The target was a cupin type-2 domain-containing protein from Alphaproteobacteria.

Target sequence: MRKILASVLLLTAASFATGAHALDSSGTPVVVTPLASRTTTASGQPITLPRKNVQVLVSTYDIAPGATLPVHRHPFPRYAYVQAGTLKVTNVETGNSNTYKTGDFIIEMIGQWHQATNIGDGPVKLLVIDQVEEGAKNTELRQ

Starting antibody Fv, with its heavy chain (HC) and light chain (LC) each numbered sequentially: VH: QITLKESGPTLVKPTQTLTLTCTFSGFSLSTSGVGVSWIRQPPGKALEWLASIYSNDNKEYNPSLKSRLTVTKDTSKNQVVLTMTNMDPVDTATYYCARLVGLYFDYWGQGTLVTVSS VL: DIQMTQSPSSLSTSVGDRVTITCRASQDIIFFLAWYQQKPGKAPKLLIYDASTLQSGVASRFSGSGSGTDFTFTISSLQPEDVATYFCQQALRYPLTFGQGTKLEIK

This is the structural model for those sequences.
């Protein structure tokens, strides 16, 4: 153990080490890296789940550089993991925006109109998880 | 005025490597959000996307062909090059290059027929 | 991979008739769908993108509609120069995939 970096346990991402515990320590570790722990959506709503006949839909999206998706909303919960790129999501109702980058987890707003833009110079790649009522579609376009 | 043109051999023997060049004008791959793609069409059959390359040098390959495909660009020459190894008679097709915007192909070259036969 | 299925595979109709071609995606693609026209011996030409947006320079008799998994391409009044094969293409994600085509002929 080196005294050089005393007490840097802020190493969540940075050097939690521990890559493996380092430690010192201890039996074969499973390393758990938290990505999200939330009770509210990106816009601060309570997360509400479908009440009956739940169906989970999992898909991947590629969003071209500079593309802006039309204004849309999701009546049911949507979660997304940013596998690559930088996505800006704007709540059209409030004007507030969030920027998500590779490794970020999105708990998308429910029922609120929003718009997403790939603000990077490469494709945005998303893993998308919807929890819907069986047979329901989870994207509504504003007409 | 946007144009693209494919060039390269029209006849290739089985197992040989195909190299096709797309030369384009009226746009540049220095522009963010723009790419060039390669698409092929066997005679009388559907279009099949092969590869894409973006201005930032990100590349995408058809996973069924990924081990055989390489796409590169030369931005200063307005060129994109496709290399496809181990050609087989089933690869006989018209090969197109096209401008890629928003994952759509808004301008296409005229295509070049590549025949693979012994 | 997202499969694109077109219907019908061929269609024969008269000048002036309304033409409708459908395209179904195996998964929800929202509106990320294009329609191309390919005349014999020619490269495809983009007509419609984002399901319903007409490409610049394309005649107004062409239109598209739909979202989700079911999409429709319409020619309001068929012209002789519209004899071609029409393809849909999904643009939600890679690999980019095309429908098998609909061959349009005039009686």
């Amino acid at each position: 153990m080196r005294k050089i970096l005393a007490s840097v346990l802020l190493l969540t991402a940075a050097s939690f080490a521990t890559g493996a515990h380092a430690l010192d320590s201890s039996g074969t570790p499973v390393v758990v890296t938290p990505l999200a722990s939330r009770t509210t959506t990106a816009s601060g709503q309570p997360i509400t789940l479908p009440r009956k006949n739940v169906q989970v839909l999992v898909s991947t999206y590629d969003i071209a550089p500079g593309a802006t998706l039309p204004v849309h909303r999701h009546p049911f919960p949507r979660y997304a993991y940013v596998q690559a790129g930088t996505l800006k999501v704007t709540n059209v109702e409030t004007g507030n925006s969030n920027t998500y980058k590779t490794g970020d987890f999105i708990i998308e707003m429910i029922g609120q109109w929003h718009q997403a833009t790939n603000i990077g110079d490469g494709p945005v790649k998303l893993l998308v998880i919807d929890q819907v009522e069986e047979g329901a579609k989870n994207t509504e376009l504003r007409q | 005025q946007i144009t693209l043109k494919e060039s390269g051999p029209t006849l290739v023997k089985p197992t040989q490597t195909l190299t096709l060049t797309c030369t384009f004008s009226g746009f540049s791959l220095s522009t963010s959000g723009v790419g060039v793609s390669w698409i092929r069409q066997p005679p009388g059959k559907a279009l099949e996307w092969l590869a894409s390359i973006y201005s930032n040098d990100n590349k995408e390959y058809n996973p069924s062909l990924k081990s055989r495909l390489t796409v590169t660009k030369d931005t200063s020459k307005n060129q994109v090059v496709l290399t496809m190894t181990n050609m087989d008679p089933v690869d006989t097709a018209t090969y197109y290059c096209a401008r890629l915007v928003g994952l759509y192909f808004d301008y296409w070259g005229q295509g070049t027929l590549v025949t693979v036969s012994s | 991979d997202i499969q694109m299925t077109q219907s019908p595979s061929s269609l024969s109709t008269s000048v002036g008739d309304r033409v409708t071609i459908t395209c179904r995606a195996s998964q929800d693609i929202i509106f990320f769908l294009a329609w191309y026209q390919q005349k014999p011996g020619k490269a495809p030409k983009l007509l419609i993108y984002d399901a319903s947006t007409l490409q610049s320079g394309v005649a107004s008799r062409f239109s598209g509609s739909g979202s989700g998994t079911d999409f429709t391409f319409t020619i309001s009044s068929l012209q002789p120069e519209d004899v071609a094969t029409y393809f849909c293409q999904q643009a939600l994600r890679y690999p980019l995939t095309f429908g098998q085509g609909t061959k349009l002929e005039i009686k």

All structures and effects on binding described here were computed predictions rather than measurements.

The first mutant was HC L103K, in CDR-H3, where the leucine had rested against the target's D62. With this change, the predicted interface became much weaker than in the starting design. The lysine could not be placed reliably. A salt bridge to D62 might have seemed plausible, but a long, charged side chain was probably hard to accommodate there.

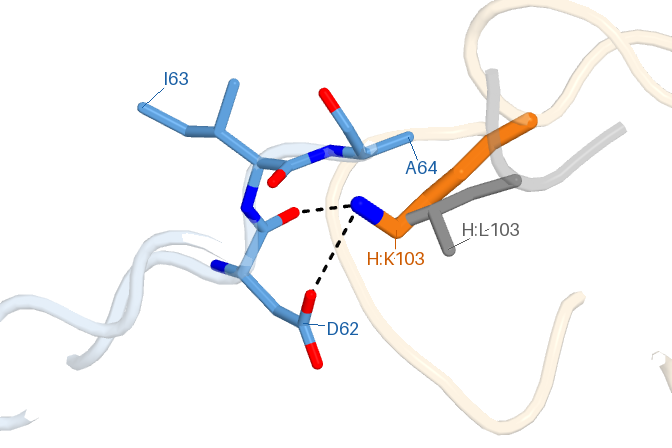
HC L103K beside target D62, I63 and A64, with the old side chain in gray, the new one in orange and the target's residues in blue. Dashes in these pictures mark polar contacts in a single prediction; some don't hold up in repeat predictions, and the text doesn't count them.

LC I30L altered a CDR-L1 isoleucine that lay against the target's Y61 and T139. It deserved a look because, conservative as it was, it impaired predicted binding relative to the starting design. No dependable binding geometry emerged. Since leucine and isoleucine are alike in size and hydrophobicity, the position of the branch presumably mattered for the fit.

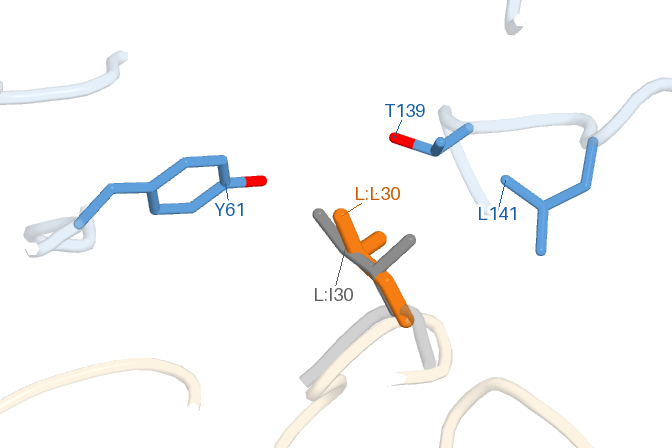
LC I30L with target Y61, T139 and L141.

HC L103N replaced the leucine next to target D62 with a small, neutral amide. This mutant was predicted to be strongly affinity-enhancing and became the best design so far. The asparagine made a hydrogen bond to the backbone of D62 and settled against the target's A64, while LC R93 lost its hydrogen bonding to target T60. Satisfying the target's main chain from HC 103 apparently outweighed that loss. Leucine had no polar group to offer it, and lysine's was probably too far out along the side chain.

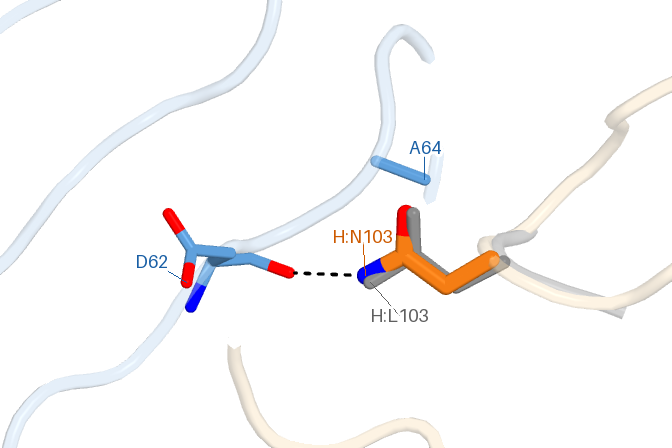
HC L103N with target D62 and A64.

With HC L103N carried forward, HC Y54D changed the CDR-H2 tyrosine that lay across the target's loop prolines P65 and P123. In predicted binding, this mutant fell far short of the best design so far. Its position on the target was uncertain. Aromatic rings stack well on prolines, and aspartate likely gave up that contact while bringing a negative charge near the target's D121.

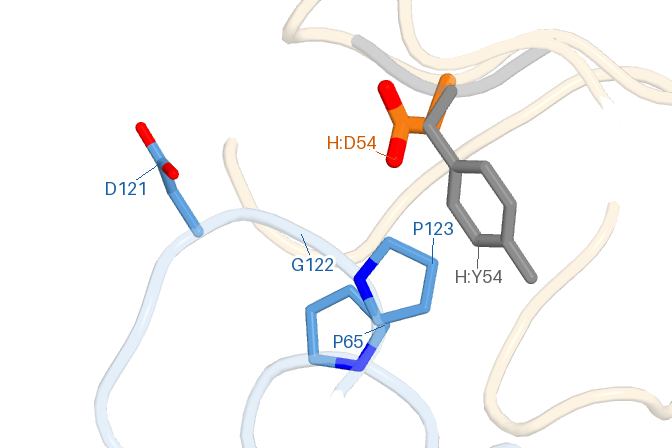
HC Y54D, overlaid on the earlier design's pose, with target P65, D121, G122 and P123.

HC G33A gave a methyl group to a CDR-H1 glycine that only grazed the target's P65 and D121. Adding it was expected to make binding much weaker than that of the best design so far. The modelled complex was too uncertain to show why. There may have been no room for a side chain, or the loop may have needed a backbone conformation that only glycine adopts easily.

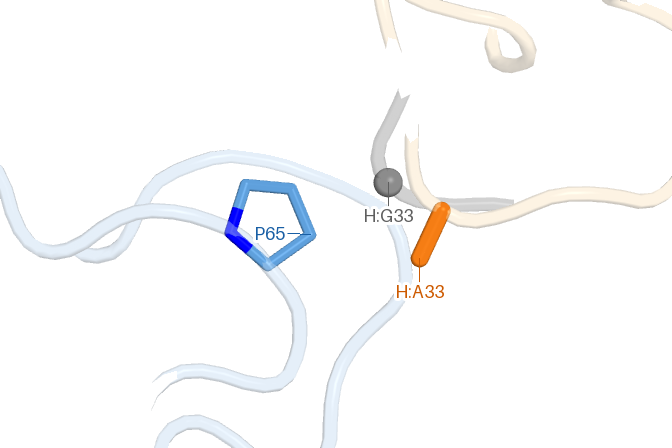
HC G33A with target P65.

HC Y54H exchanged the tyrosine on target P65 and P123 for another aromatic residue. Under this change, the computed interface was far weaker than in the best design so far. The histidine's contacts could not be read with confidence. Aromaticity alone seemed insufficient, perhaps because the smaller, more polar imidazole could not cover the prolines as tyrosine had.

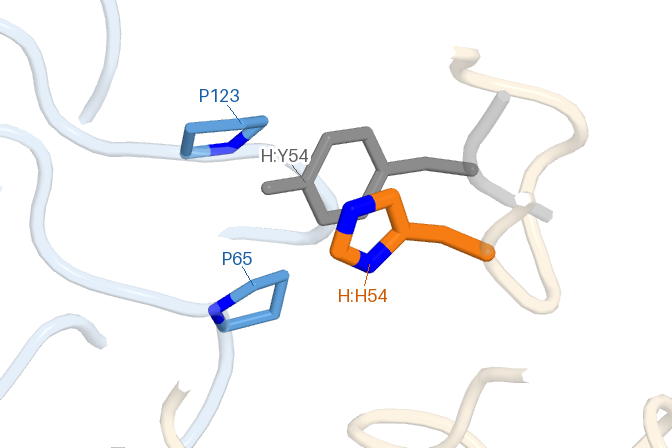
HC Y54H with target P65 and P123.

HC E60R reversed the charge of a CDR-H2 glutamate that formed a salt bridge with the target's K125 but also sat close to its acidic D62. The result was instructive, because predicted binding dropped sharply against the best design so far. No trustworthy arrangement of the complex came out. Any relief of repulsion from D62 was probably outweighed by losing the salt bridge and setting a bulky cation beside K125.

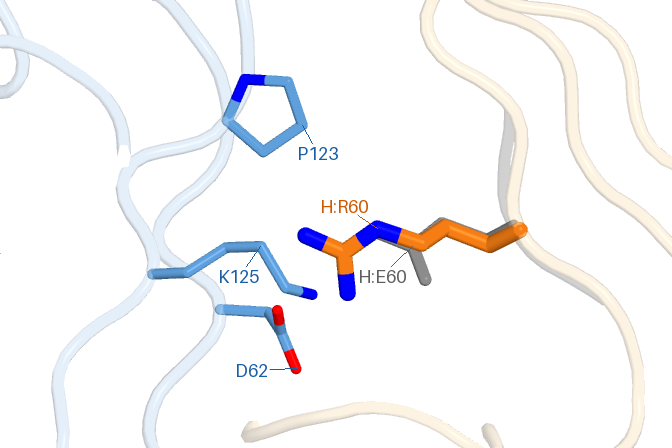
HC E60R, overlaid on the earlier design's pose, with target D62, P123 and K125.

HC N56D turned the CDR-H2 asparagine touching target D121 into an acid of nearly the same shape. The prediction classed it as strongly affinity-lowering relative to the best design so far. Although the new contacts were unresolved, the similarity in shape pointed to charge, most likely repulsion between the new carboxylate and D121.

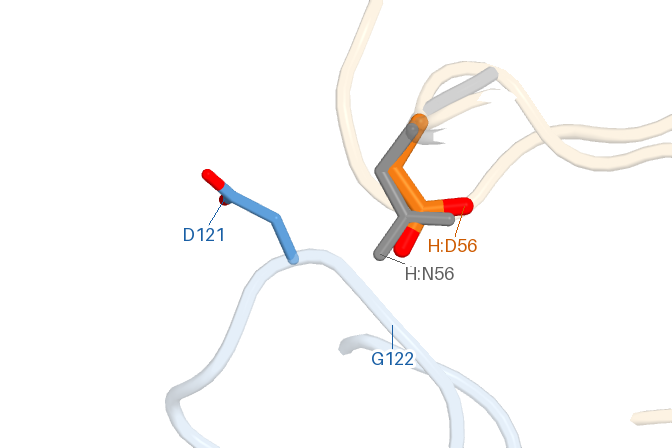
HC N56D with target D121 and G122.

HC Y54K put a flexible, positive side chain in place of the tyrosine covering target P65 and P123. The Fv carrying it badly underperformed the best design so far in modelled binding. It found no well-defined position on the target. Whatever attraction lysine had for the nearby target D121, it apparently could not replace a flat ring against the prolines.

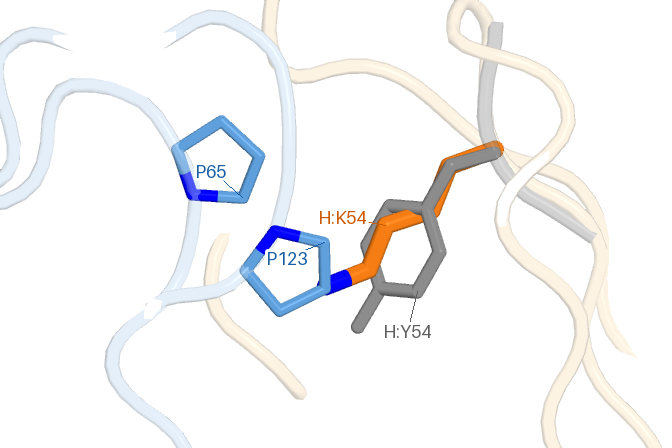
HC Y54K, overlaid on the earlier design's pose, with target P65 and P123.

LC I30Y enlarged the CDR-L1 isoleucine, which at this stage leaned on the target's Y61. Introducing the tyrosine was predicted to leave binding far weaker than in the best design so far. There was no reliable placement for the ring, which may have been too bulky. Taken with the leucine mutant, this suggested a site suited to isoleucine's compact, beta-branched shape.

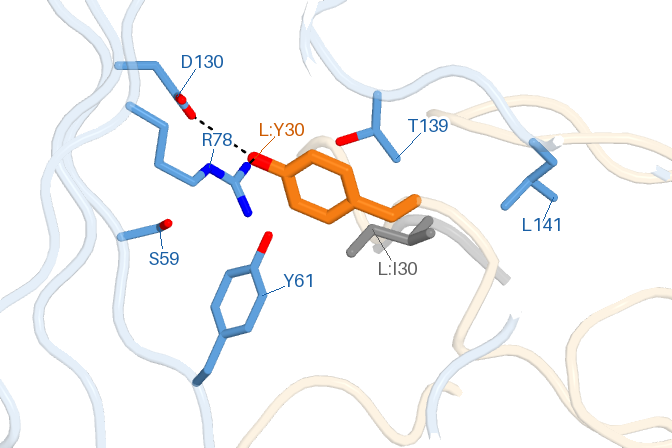
LC I30Y with target S59, Y61, R78, D130, T139 and L141.

HC Y54I offered target P65 and P123 an aliphatic side chain instead of the tyrosine ring. With isoleucine there, the predicted interface became much weaker than that of the best design so far. The bound geometry was again uncertain. Hydrophobicity alone did not seem to be enough, and the simplest reading of all the changes here was that the prolines needed tyrosine's broad face and reach.

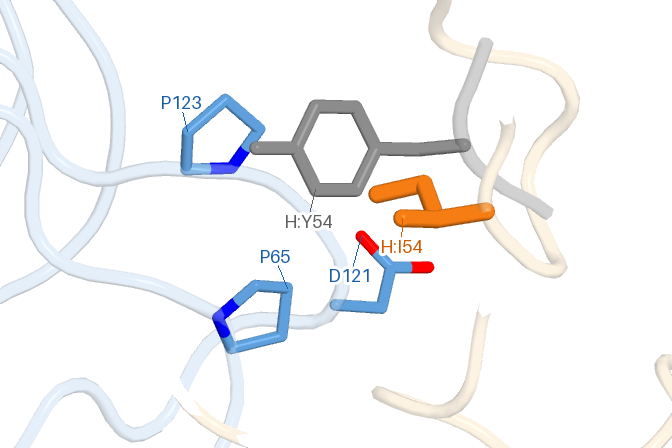
HC Y54I with target P65, D121 and P123.

HC N56S shortened the asparagine against target D121 while keeping it neutral and polar. This one was worth noting because it improved predicted binding, and it joined HC L103N in the best design so far. The serine still rested on D121, so the contacts did not explain the gain. A smaller residue may have fitted that loop more comfortably, without the charge that aspartate had brought.

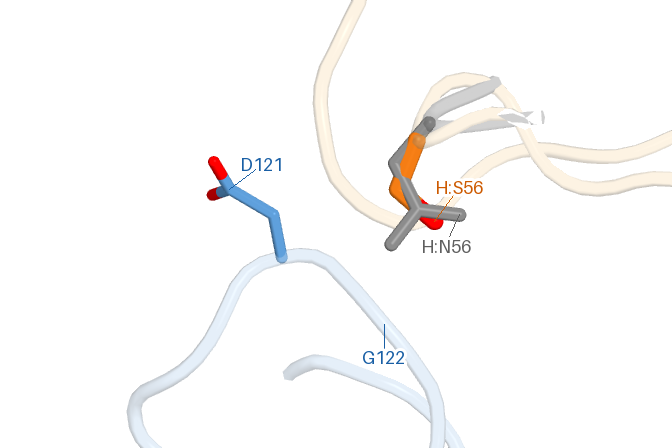
HC N56S with target D121 and G122.

LC F31V trimmed a CDR-L1 phenylalanine that sat against the target's P70. The mutant was computed to be affinity-enhancing over the best design so far, and the change was kept. The valine only brushed target P70 and L141, while LC R93 regained a hydrogen bond to target T60. Removing the ring may have let the light chain settle better against the strand bearing T60, which would make the benefit indirect.

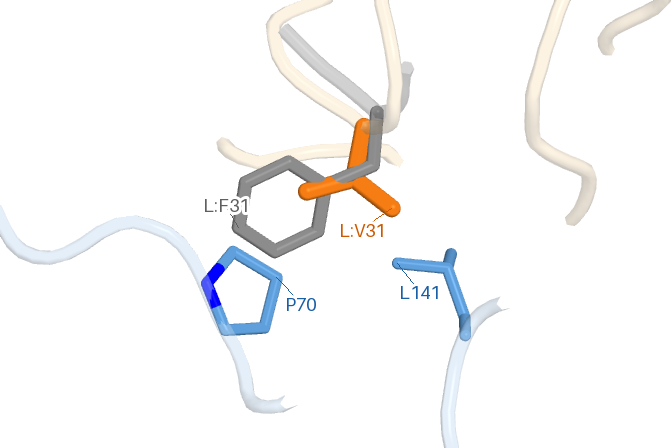
LC F31V with target P70 and L141.

LC A91L enlarged a CDR-L3 alanine that made only glancing contact with target D62. The resulting Fv trailed the best design so far in predicted binding. The leucine's contact with D62 remained marginal, and HC N103 no longer lay against target A64. The extra bulk seemed to disturb the neighbouring CDR-H3 without contributing anything of its own.

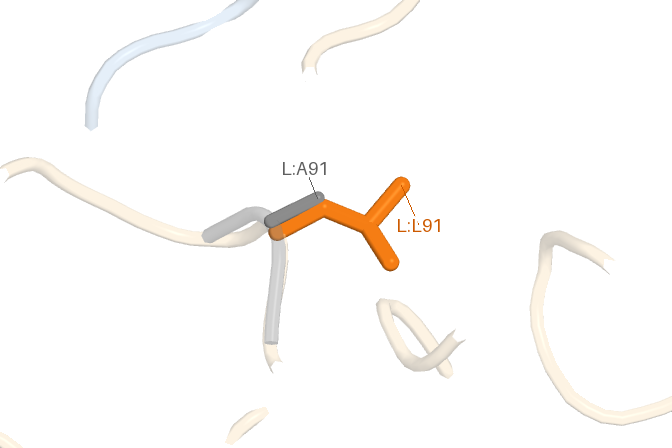
Close-up of LC A91L, with no target residue near enough to be drawn.

The best design overall was HC L103N + HC N56S + LC F31V, which had a confidently modelled interface and was predicted to bind far better than the starting Fv.

Final sequence: VH: QITLKESGPTLVKPTQTLTLTCTFSGFSLSTSGVGVSWIRQPPGKALEWLASIYSSDNKEYNPSLKSRLTVTKDTSKNQVVLTMTNMDPVDTATYYCARLVGNYFDYWGQGTLVTVSS VL: DIQMTQSPSSLSTSVGDRVTITCRASQDIIVFLAWYQQKPGKAPKLLIYDASTLQSGVASRFSGSGSGTDFTFTISSLQPEDVATYFCQQALRYPLTFGQGTKLEIK

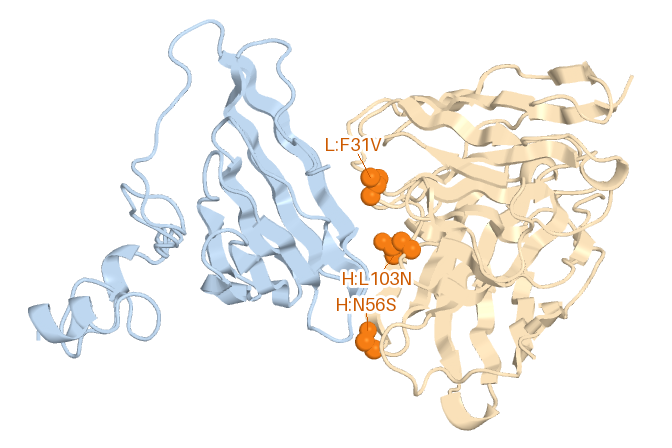
The whole final complex, with the target in pale blue, the binder in pale orange and the side chains that differ from the start as orange spheres.

Taken together, the predictions favored a binder centred on the target's T60 to D62 strand. HC 103 did best as asparagine, a short, neutral side chain that hydrogen bonded to the D62 backbone and touched target A64. LC L92 and LC Y94 used their own backbones to hydrogen bond with D62, LC R93 lay along the strand and bonded to T60, and LC F32 covered target L69, though none of these was varied. Against target Y61 and L141, the preferred residue at LC 30 was the beta-branched isoleucine.

On the CDR-H2 side, the predictions favored tyrosine at HC 54 over target P65 and P123, with HC N58 also touching P123. They preferred a small, uncharged polar residue at HC 56 beside target D121, and glutamate at HC 60 paired with target K125. They argued against replacing that tyrosine, placing an acid at HC 56, putting a positive charge at HC 60 or HC 103, and adding bulk at HC G33, LC I30 or LC A91. Light contact did not imply room to fill, and at LC 31 valine was favored over phenylalanine even though it touched the target less.